Changing an antibody Fv against a ribonuclease P protein

The target was the protein component of ribonuclease P, the enzyme that trims precursor tRNAs, from a Bacteroidales bacterium. The site combined strand residues with a helix near the C-terminus and the tail beyond it.

Target sequence: MYKFPKSERLCSKIEIAKLFSSKDGFLNYPLSVKFHVNESQSPKVKLVIVSPKKYQRLSISRNRIKRLIREAYRLNSQEIKDFSSGNKINIYFAFSFVSQQMVEFDKINIVVSKSLTRIINELKQRIENNNQIDK

Starting Fv: VH: QVQLLQSGAELVRPGASVTLSCKASGYNFEATAMHWVKQTPVRGLDWIGAFDIKRNTQASNQKVKGRAILTADKSSSTAYMELRSLTSEDSAVYYCTRLHDFFFEDVWGTGTTVTVSS VL: DVLMTQTPLSLPVSLGGQASISCRSSQSLLDSNGNNLLEWYLQKPGQSPKLLIYKVDNLESGVPDRFSGSGSGTDFTLKISRVETEDLGVYYCFQSVESTRTFGGGTKLEIK

The predicted pose of the binder on its target:
């Protein structure tokens, strides 16, 4: 059974470009996070994982980091999927590994979990502040 | 599918009141305010007011302040505009709308025609 | 209230031609975050209004790139580079910088 299906991978060049030009993001070292949302009747959560050569020169290391991040996402993704479904929004995001040092799964898992929670909390705050009609 | 379904046409006398309804579907009703917009051939679009469903507050333009009561029923996802002390100047098409904000695209009702006639 | 003045009131164009619509506000539309809260709406014949552009120059989903917006402060412009029959209707600018929102008076785009 696939826990990170192709339908959860962000593959469109146009959508990836929108995502990386987004003003919405933060650093949760060793991850740089970007996110973007829009309204949908069939909401989806989609993610792209980036491991730039300037941080990890060897392709083996980049592939290992991507695999660790995918696994951490699979373990921690239910809350953001529930949030997406409950608010009828697509949530697109990127995790970029921005460390020259490799890290173990336990640290990646914590950082991914906290990053997903932070995305949810920033979206909650924006939804709360939405459409203020008076100041 | 996000929709705003408005009540049918109204024929009313001067001095009376009218209540227009706007039923929302396909989105989180409480996440946005409901706006009301008047349209006449002469003036075009004229923003009447809005009801902030989450905060239970209203804003209106000065032309209708005190005459327009904006409310919502969360359980039925329906917004209401009551317009009191009608004159011929109130004859218009009235739209309800969820205006654009953050990730919400704008959605408009089909409009309700109000005719104030002696 | 913020007064929104549109010019021209009527804009005849040839199909494939260019159109330019001006909107001027009686006060700055700049909010505390540095955004100009100026929108453009189109109402096609027999339809409800629909947003084209928000925050001056951001095209709404599905709006063709022949539409563009520009301006800042109190002076804003909507341009259409190659007018098509589907672009005909009445265009309104709109501000949401203050509690009392206001529309411009409208500009009717029509064929010569």
């Amino acid at each position: 059974m696939y826990k990170f299906p192709k339908s959860e991978r962000l593959c469109s060049k146009i959508e990836i470009a929108k995502l990386f030009s987004s003003k919405d993001g933060f650093l949760n070292y060793p991850l740089s996070v970007k996110f973007h949302v829009n309204e949908s009747q069939s909401p989806k959560v989609k993610l792209v994982i980036v491991s730039p050569k300037k941080y990890q020169r060897l392709s083996i290391s980049r592939n290992r980091i991507k695999r660790l991040i995918r696994e951490a996402y699979r373990l921690n993704s239910q809350e953001i999927k529930d949030f997406s479904s409950g608010n009828k929004i697509n949530i697109y995001f990127a995790f970029s590994f921005v460390s020259q040092q490799m890290v173990e799964f336990d640290k990646i898992n914590i950082v991914v979990s906290k990053s997903l929670t932070r995305i949810i909390n920033e979206l909650k705050q924006r939804i709360e502040n939405n459409n203020q009609i008076d100041k | 599918q996000v929709q705003l379904l408005q009540s049918g046409a109204e024929l009313v006398r001067p001095g009376a009141s009218v209540t227009l309804s706007c039923k929302a579907s396909g989105y989180n009703f409480e996440a946005t305010a409901m706006h009301w917009v008047k349209q006449t051939p002469v003036r075009g679009l004229d923003w009447i007011g809005a009801f902030d469903i989450k905060r239970n507050t209203q804003a209106s333009n000065q032309k209708v302040k005190g005459r327009a009561i904006l409310t919502a029923d969360k359980s039925s996802s329906t917004a209401y505009m009551e317009l009191r002390s009608l004159t011929s100047e109130d004859s218009a098409v009235y739209y309800c709308t969820r205006l654009h904000d953050f990730f919400f695209e704008d959605v408009w009702g089909t409009g309700t025609t109000v005719t104030v006639s002696s | 209230d913020v007064l929104m003045t549109q010019t021209p009131l009527s804009l005849p164009v040839s199909l494939g031609g260019q159109a330019s619509i001006s909107c001027r506000s009686s006060q700055s539309l700049l909010d505390s975050n540095g955004n100009n809260l100026l929108e453009w709406y189109l109402q096609k014949p027999g339809q409800s209004p629909k947003l084209l552009i928000y925050k001056v120059d951001n095209l709404e989903s599905g709006v063709p790139d022949r539409f563009s917006g520009s301006g800042s402060g109190t002076d804003f412009t909507l341009k259409i580079s190659r007018v098509e029959t589907e672009d005909l209707g009445v265009y309104y600018c709109f501000q949401s910088v203050e509690s009392t929102r206001t529309f411009g008076g409208g500009t009717k785009l029509e064929i010569k």

All structures here were modelled, so every effect on binding is a prediction rather than a measurement. Binder residues carry H: or L: for the heavy or light chain, target residues have no prefix, and numbering is sequential along each chain. Each round began from the best design so far, called the working design.

Round 1 changed S to T at position L:96, where the serine had no stable contact with the target. The predicted effect on binding was about null, and the change was dropped. The threonine hydrogen-bonded to K135 through its backbone, and the heavy chain gained bonds to N131, but these brought no clear advantage.

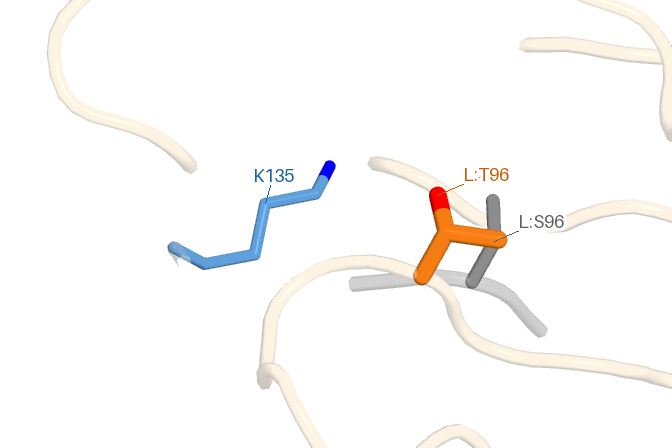
S to T at L:96 near K135, with the old side chain gray, the new one orange and target residues blue. Only one of the repeated predictions is pictured each time, with dashes for its possible hydrogen bonds; the text follows the consensus of the predictions, so the two can differ.

Round 2 changed F to T at position H:103, in CDR-H3, whose ring lay against V37, E39, I89 and I127. The variant was expected to bind less tightly than the working design. Threonine only grazed V37 and R126, and neighboring H:F102 lost its packing against V37 and L123. A small polar side chain probably covered this largely hydrophobic patch too poorly.

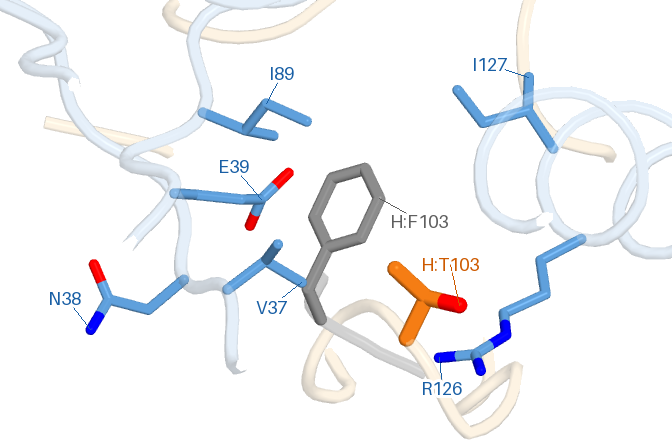
F to T at H:103, with target V37, E39, I89 and I127.

Round 3 changed D to V at position H:52, a CDR-H2 residue resting on I133. Modelled engagement of the target persisted essentially unchanged, so aspartate stayed. Valine packed against N131 and D134, and H:R55 gained a salt bridge to D134, while L:R101 lost its bond to the I133 backbone. Gains and losses may have cancelled.

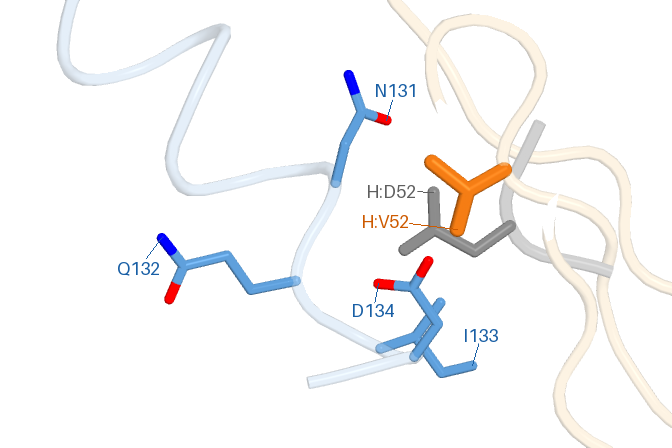
D to V at H:52, with target N131, I133 and D134.

Round 4 changed A to V at position H:31, F to I at H:103 and S to T at L:99. The alanine had brushed I127 and N130, the phenylalanine had covered the patch around V37 and I89, and the serine had skimmed I133 to K135. The predicted effect was favorable, and all three entered the working design.

H:V31 now packed against I127, and H:I103 against V37, N38 and I89. L:T99 rested on D134 and bonded to the K135 backbone. Slightly larger side chains plausibly filled two loose spots while isoleucine kept H:103 hydrophobic, though no single change could be credited.

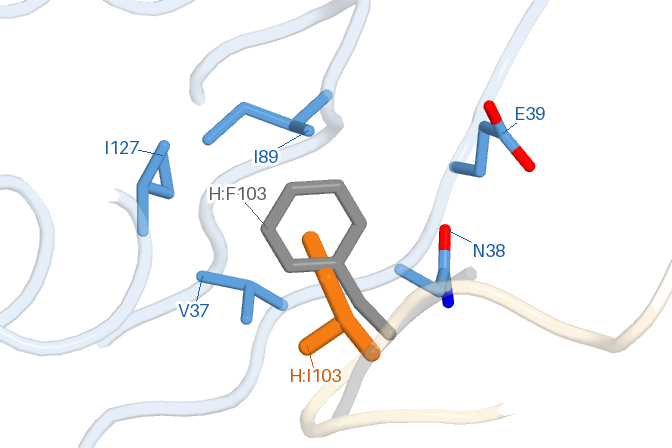
F to I at H:103, with target V37, N38 and I89.

Round 5 changed R to N at position H:55, R to Y at H:98 and I to L at H:103. The arginines had formed salt bridges with E128 and E39, respectively, and the isoleucine had touched V37, N38 and I89. This variant was expected to bind far less tightly. It could not be placed reliably on the target, so its contacts were unknown, but removing both charge partners was a plausible cause.

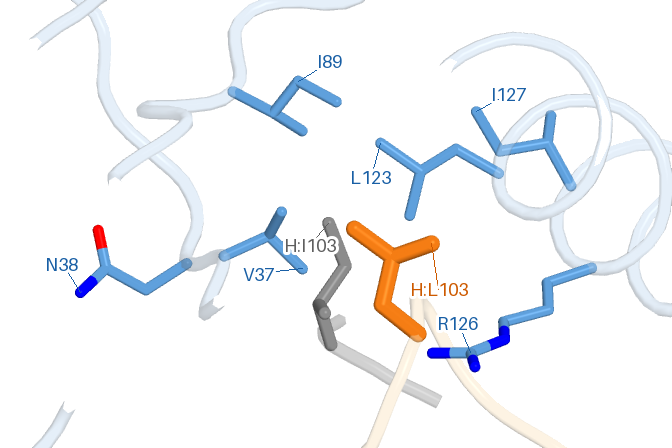
I to L at H:103, with target V37, N38 and I89.

Round 6 changed R to Q at position H:55, T to K at H:57 and I to K at H:103. The arginine had held E128 and Q132, the threonine had grazed I133, and the isoleucine had covered V37, N38 and I89. Predicted engagement waned sharply. The binder shifted, H:Q55 found no lasting partner, and H:K103 kept only I89. A new salt bridge from H:K57 to D134 apparently could not offset losing E128 and putting a charge on a hydrophobic patch.

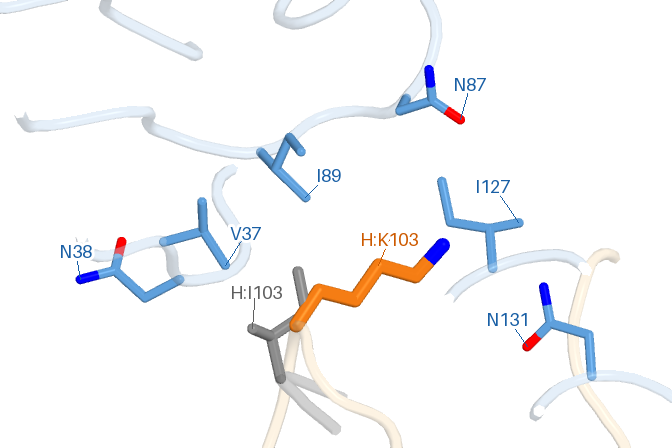
I to K at H:103, with target V37, N38 and I89.

Round 7 changed N to L at position H:28, D to L at H:52 and R to L at H:55. The old residues had hydrogen-bonded to the G86 backbone, N131 and the E128 backbone, respectively. The computed effect on binding was unfavorable. H:L52 packed against I133, but the other two leucines hardly reached the target. Leucine side chains cannot form hydrogen bonds or salt bridges, which likely mattered at these polar contacts.

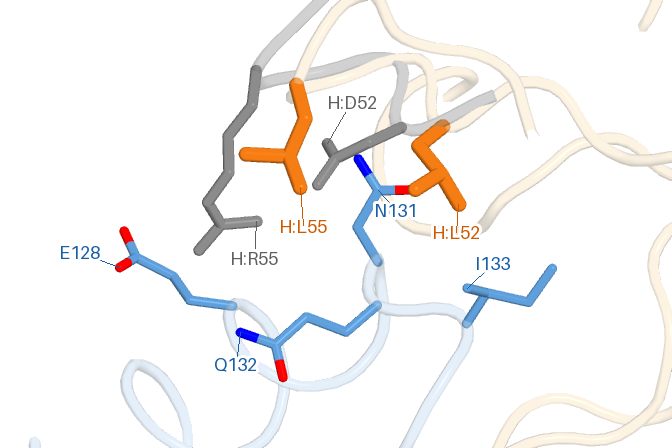
D to L at H:52 and R to L at H:55, with target E128, N131 and I133.

Round 8 changed G to V at position H:26, Q to L at H:58 and R to G at H:98. The glycine backbone had bonded to Q41, the glutamine had brushed I133, and the arginine had paired with E39. The variant was predicted to bind much less tightly. H:V26 packed against S40 and Q41, H:L58 remained peripheral, and H:G98 made no stable contact. The missing salt bridge was a likely contributor, although replacing the flexible H:G26 may also have strained CDR-H1.

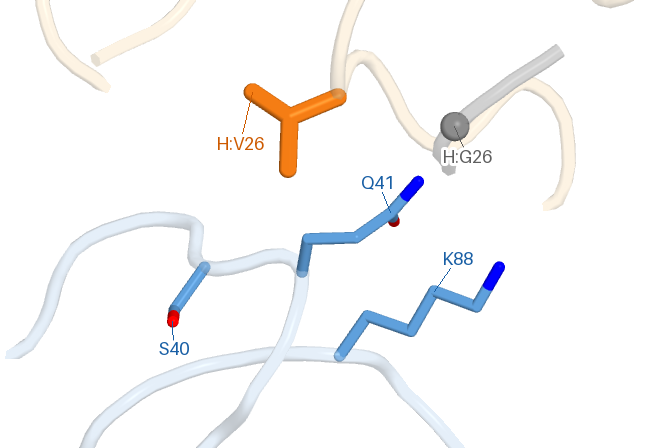
G to V at H:26, with target S40, Q41 and K88.

Round 9 changed F to L at position H:51, which made only glancing contact with I133. Modelled engagement held about level, and phenylalanine was retained. Leucine touched I133 just as lightly, suggesting that this side chain contributed little directly to the interface.

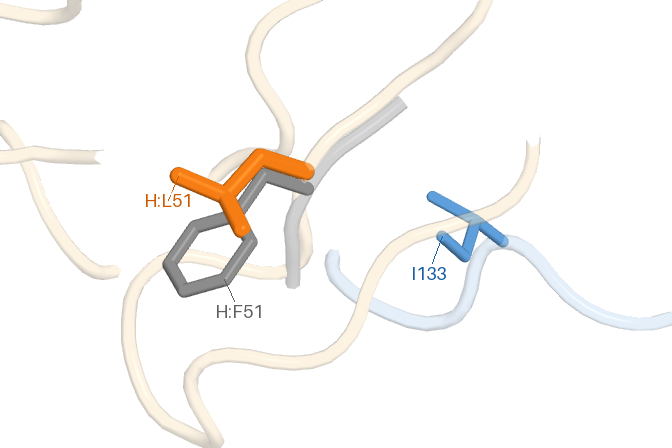
F to L at H:51, with target I133.

Round 10 changed D to S at position H:52, where aspartate bonded to N131 and packed against N131 and I133. The predicted effect was favorable, and serine joined the working design. It kept the N131 bond, while the H:V31 backbone and H:R55 gained contacts with N131 and H:A33 packed against I133. H:K54 lost a salt bridge to E128. A smaller, uncharged side chain that could still hydrogen-bond probably let the tail settle closer, a combination valine had not offered.

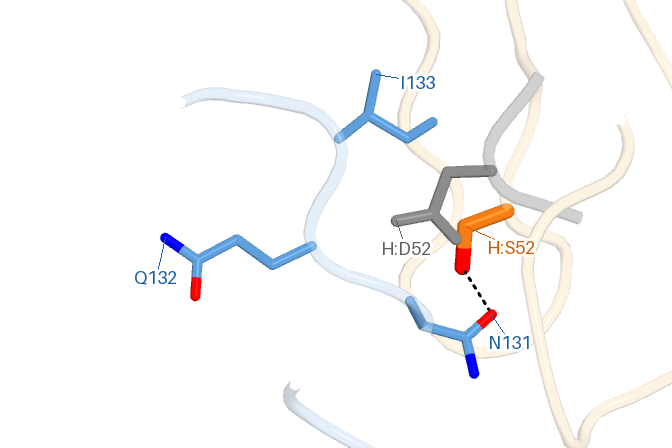
D to S at H:52, with target N131, Q132 and I133.

Round 11 changed T to R at position H:32, D to S at H:101 and F to L at H:104. The threonine had skimmed N130 and N131, the aspartate had rested on N130, and the phenylalanine on E39 and I89. The variant was expected to bind less tightly. H:R32 gained contacts with I127, but H:S101 let go of N130, H:L104 lost I89, and CDR-H1 lost backbone bonds to N130 and N131. The bulky arginine may have displaced that loop while the smaller residues thinned the CDR-H3 packing.

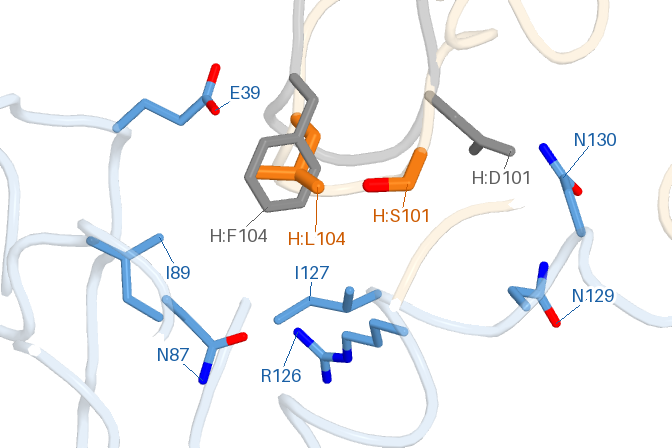
F to L at H:104 and D to S at H:101, with target E39, I89 and N130.

Round 12 changed Y to R at position H:27, F to W at H:51 and R to K at H:55. The tyrosine had lightly touched E39 and K88, and the phenylalanine I133, while the arginine had held E128, N131 and Q132. Predicted engagement fell steeply. No dependable binding arrangement emerged, leaving no contacts to explain why. Keeping a positive charge at H:55 was not enough in this combination.

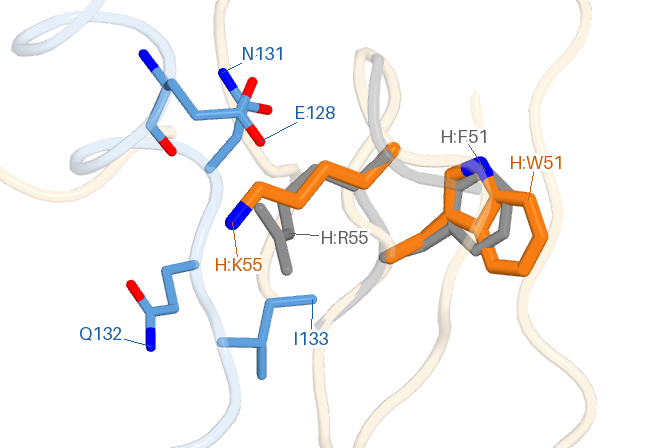
R to K at H:55 and F to W at H:51, laid onto the working design's pose beside target E128, N131 and I133.

Round 13 changed K to L at position H:54, which lay against I127 and N131. The computed effect was roughly neutral, so lysine remained. Leucine packed against the same two residues, suggesting that the hydrocarbon part of lysine mattered more here than its charge.

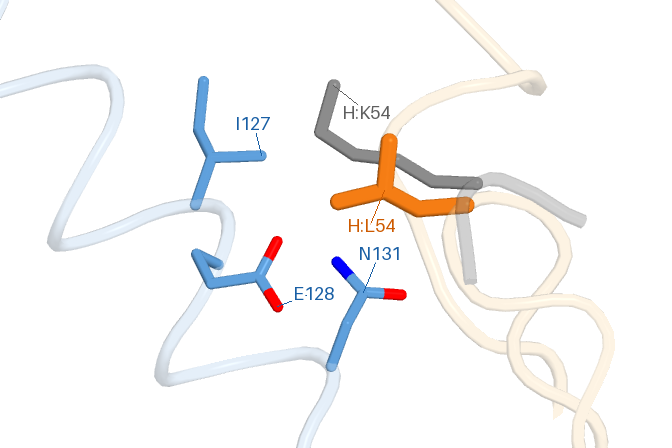
K to L at H:54, with target I127, E128 and N131.

Round 14 changed Y to H at position H:27, R to S at H:55 and F to S at H:104. The tyrosine had bordered E39 and K88, the arginine had paired with E128, and the phenylalanine had covered E39 and I89. The variant was expected to bind far more weakly. Its placement was too uncertain to read contacts from, but two short serines were unlikely to replace a salt bridge and a ring's packing.

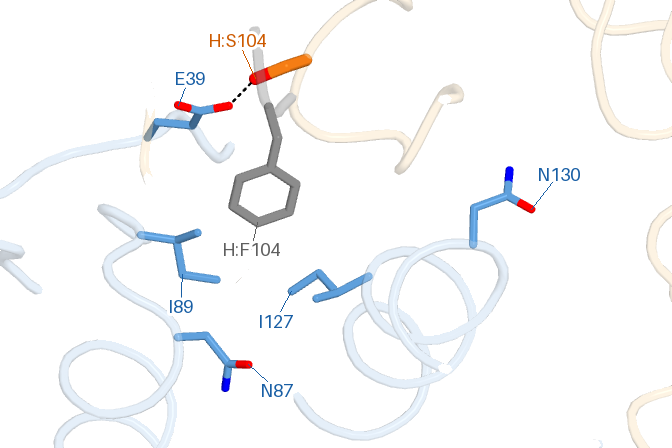
F to S at H:104, with target E39, N87 and I89.

Round 15 changed T to S at position H:32, I to T at H:53 and F to L at H:102. The threonine had brushed N130 and N131, the isoleucine had no regular partner, and the phenylalanine had packed against V37, L123 and R126. Modelled engagement intensified, and all three were carried forward.

Their own contacts did not explain the gain, since H:S32 and H:T53 added none and H:L102 only grazed R126. Nearby, however, H:A33 formed a backbone-to-backbone bond with N130, H:D101 also bonded to N130, and H:I103 traded N38 for R126. Together, the smaller side chains may have let their neighbors fit better.

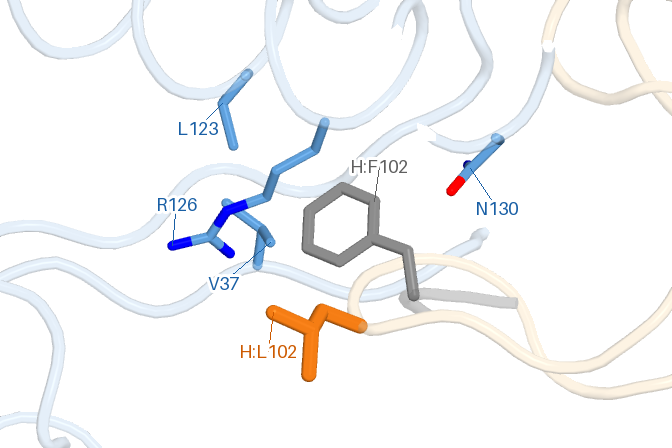
F to L at H:102, with target V37, L123 and R126.

Round 16 changed Y to L at position H:27, where tyrosine scarcely reached E39 and K88. The predicted effect was strongly unfavorable. Leucine also made little contact, but H:N28 and H:V31 lost their earlier contacts with N87, and H:E30 lost its backbone bond to N131, although a few contacts formed elsewhere. The tyrosine ring probably supported the shape of CDR-H1.

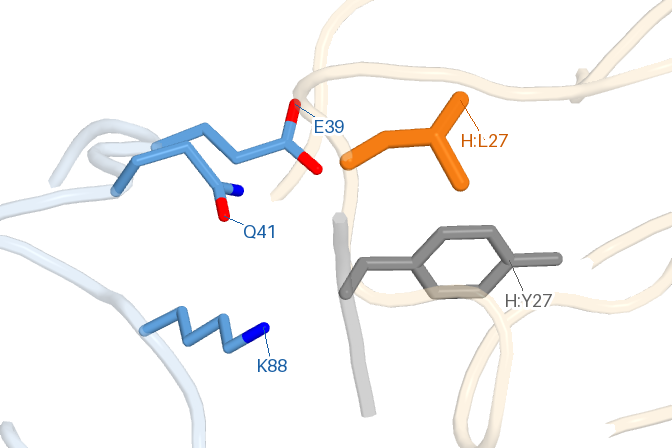
Y to L at H:27, with target E39, Q41 and K88.

Round 17 changed A to W at position H:50, S to H at H:52 and F to K at H:104. The alanine had packed against I133, the serine had bonded to N131, and the phenylalanine had covered E39 and I89. The variant was predicted to bind far less tightly. The binder moved, H:W50 and H:H52 only skimmed the tail, and H:K104 kept E39 but lost I89. The two large rings likely crowded the space the tail had occupied.

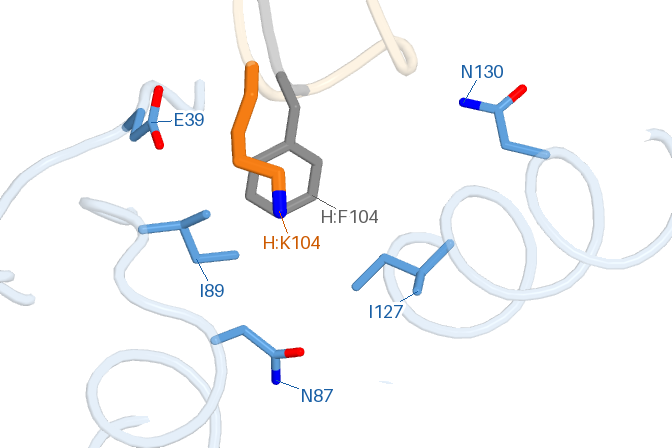
F to K at H:104, with target E39, N87 and I89.

The best design overall came from round 15 and was predicted to bind far better than the start. It carried H:V31, H:S32, H:S52, H:T53, H:L102, H:I103 and L:T99.

Final Fv: VH: QVQLLQSGAELVRPGASVTLSCKASGYNFEVSAMHWVKQTPVRGLDWIGAFSTKRNTQASNQKVKGRAILTADKSSSTAYMELRSLTSEDSAVYYCTRLHDLIFEDVWGTGTTVTVSS VL: DVLMTQTPLSLPVSLGGQASISCRSSQSLLDSNGNNLLEWYLQKPGQSPKLLIYKVDNLESGVPDRFSGSGSGTDFTLKISRVETEDLGVYYCFQSVETTRTFGGGTKLEIK

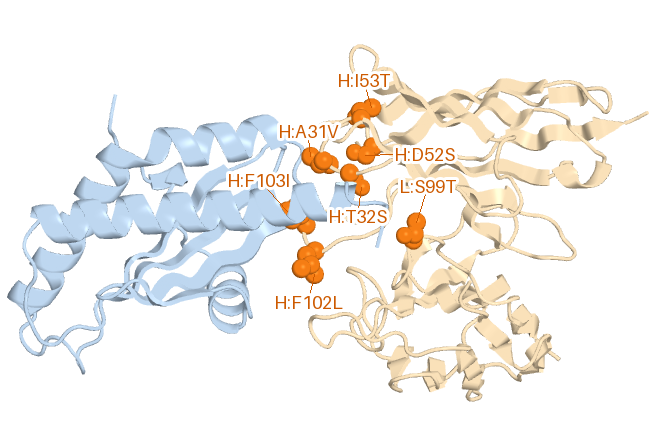
The final complex, with the target pale blue, the binder pale orange and side chains that differ from the start as orange spheres.

Against this target, the predictions favored hydrophobic cover for V37, I89 and I127, supplied by H:I103, H:F104 and H:V31. They favored keeping arginines at H:55 and H:98 opposite E128 and E39, though neither was changed alone. Around N130, N131 and the tail, the preferred design used a small polar residue at H:52, alanine at H:50, and hydrogen bonds from the CDR-H1 backbone, H:D101, L:T99 and L:R101. Tyrosine was favored at H:27 despite its slight contact. The predictions argued against polar or charged residues at H:103 and H:104, bulky rings at H:50 and H:52, and trading polar contacts for leucines, with the caution that most of these were tried only in combination.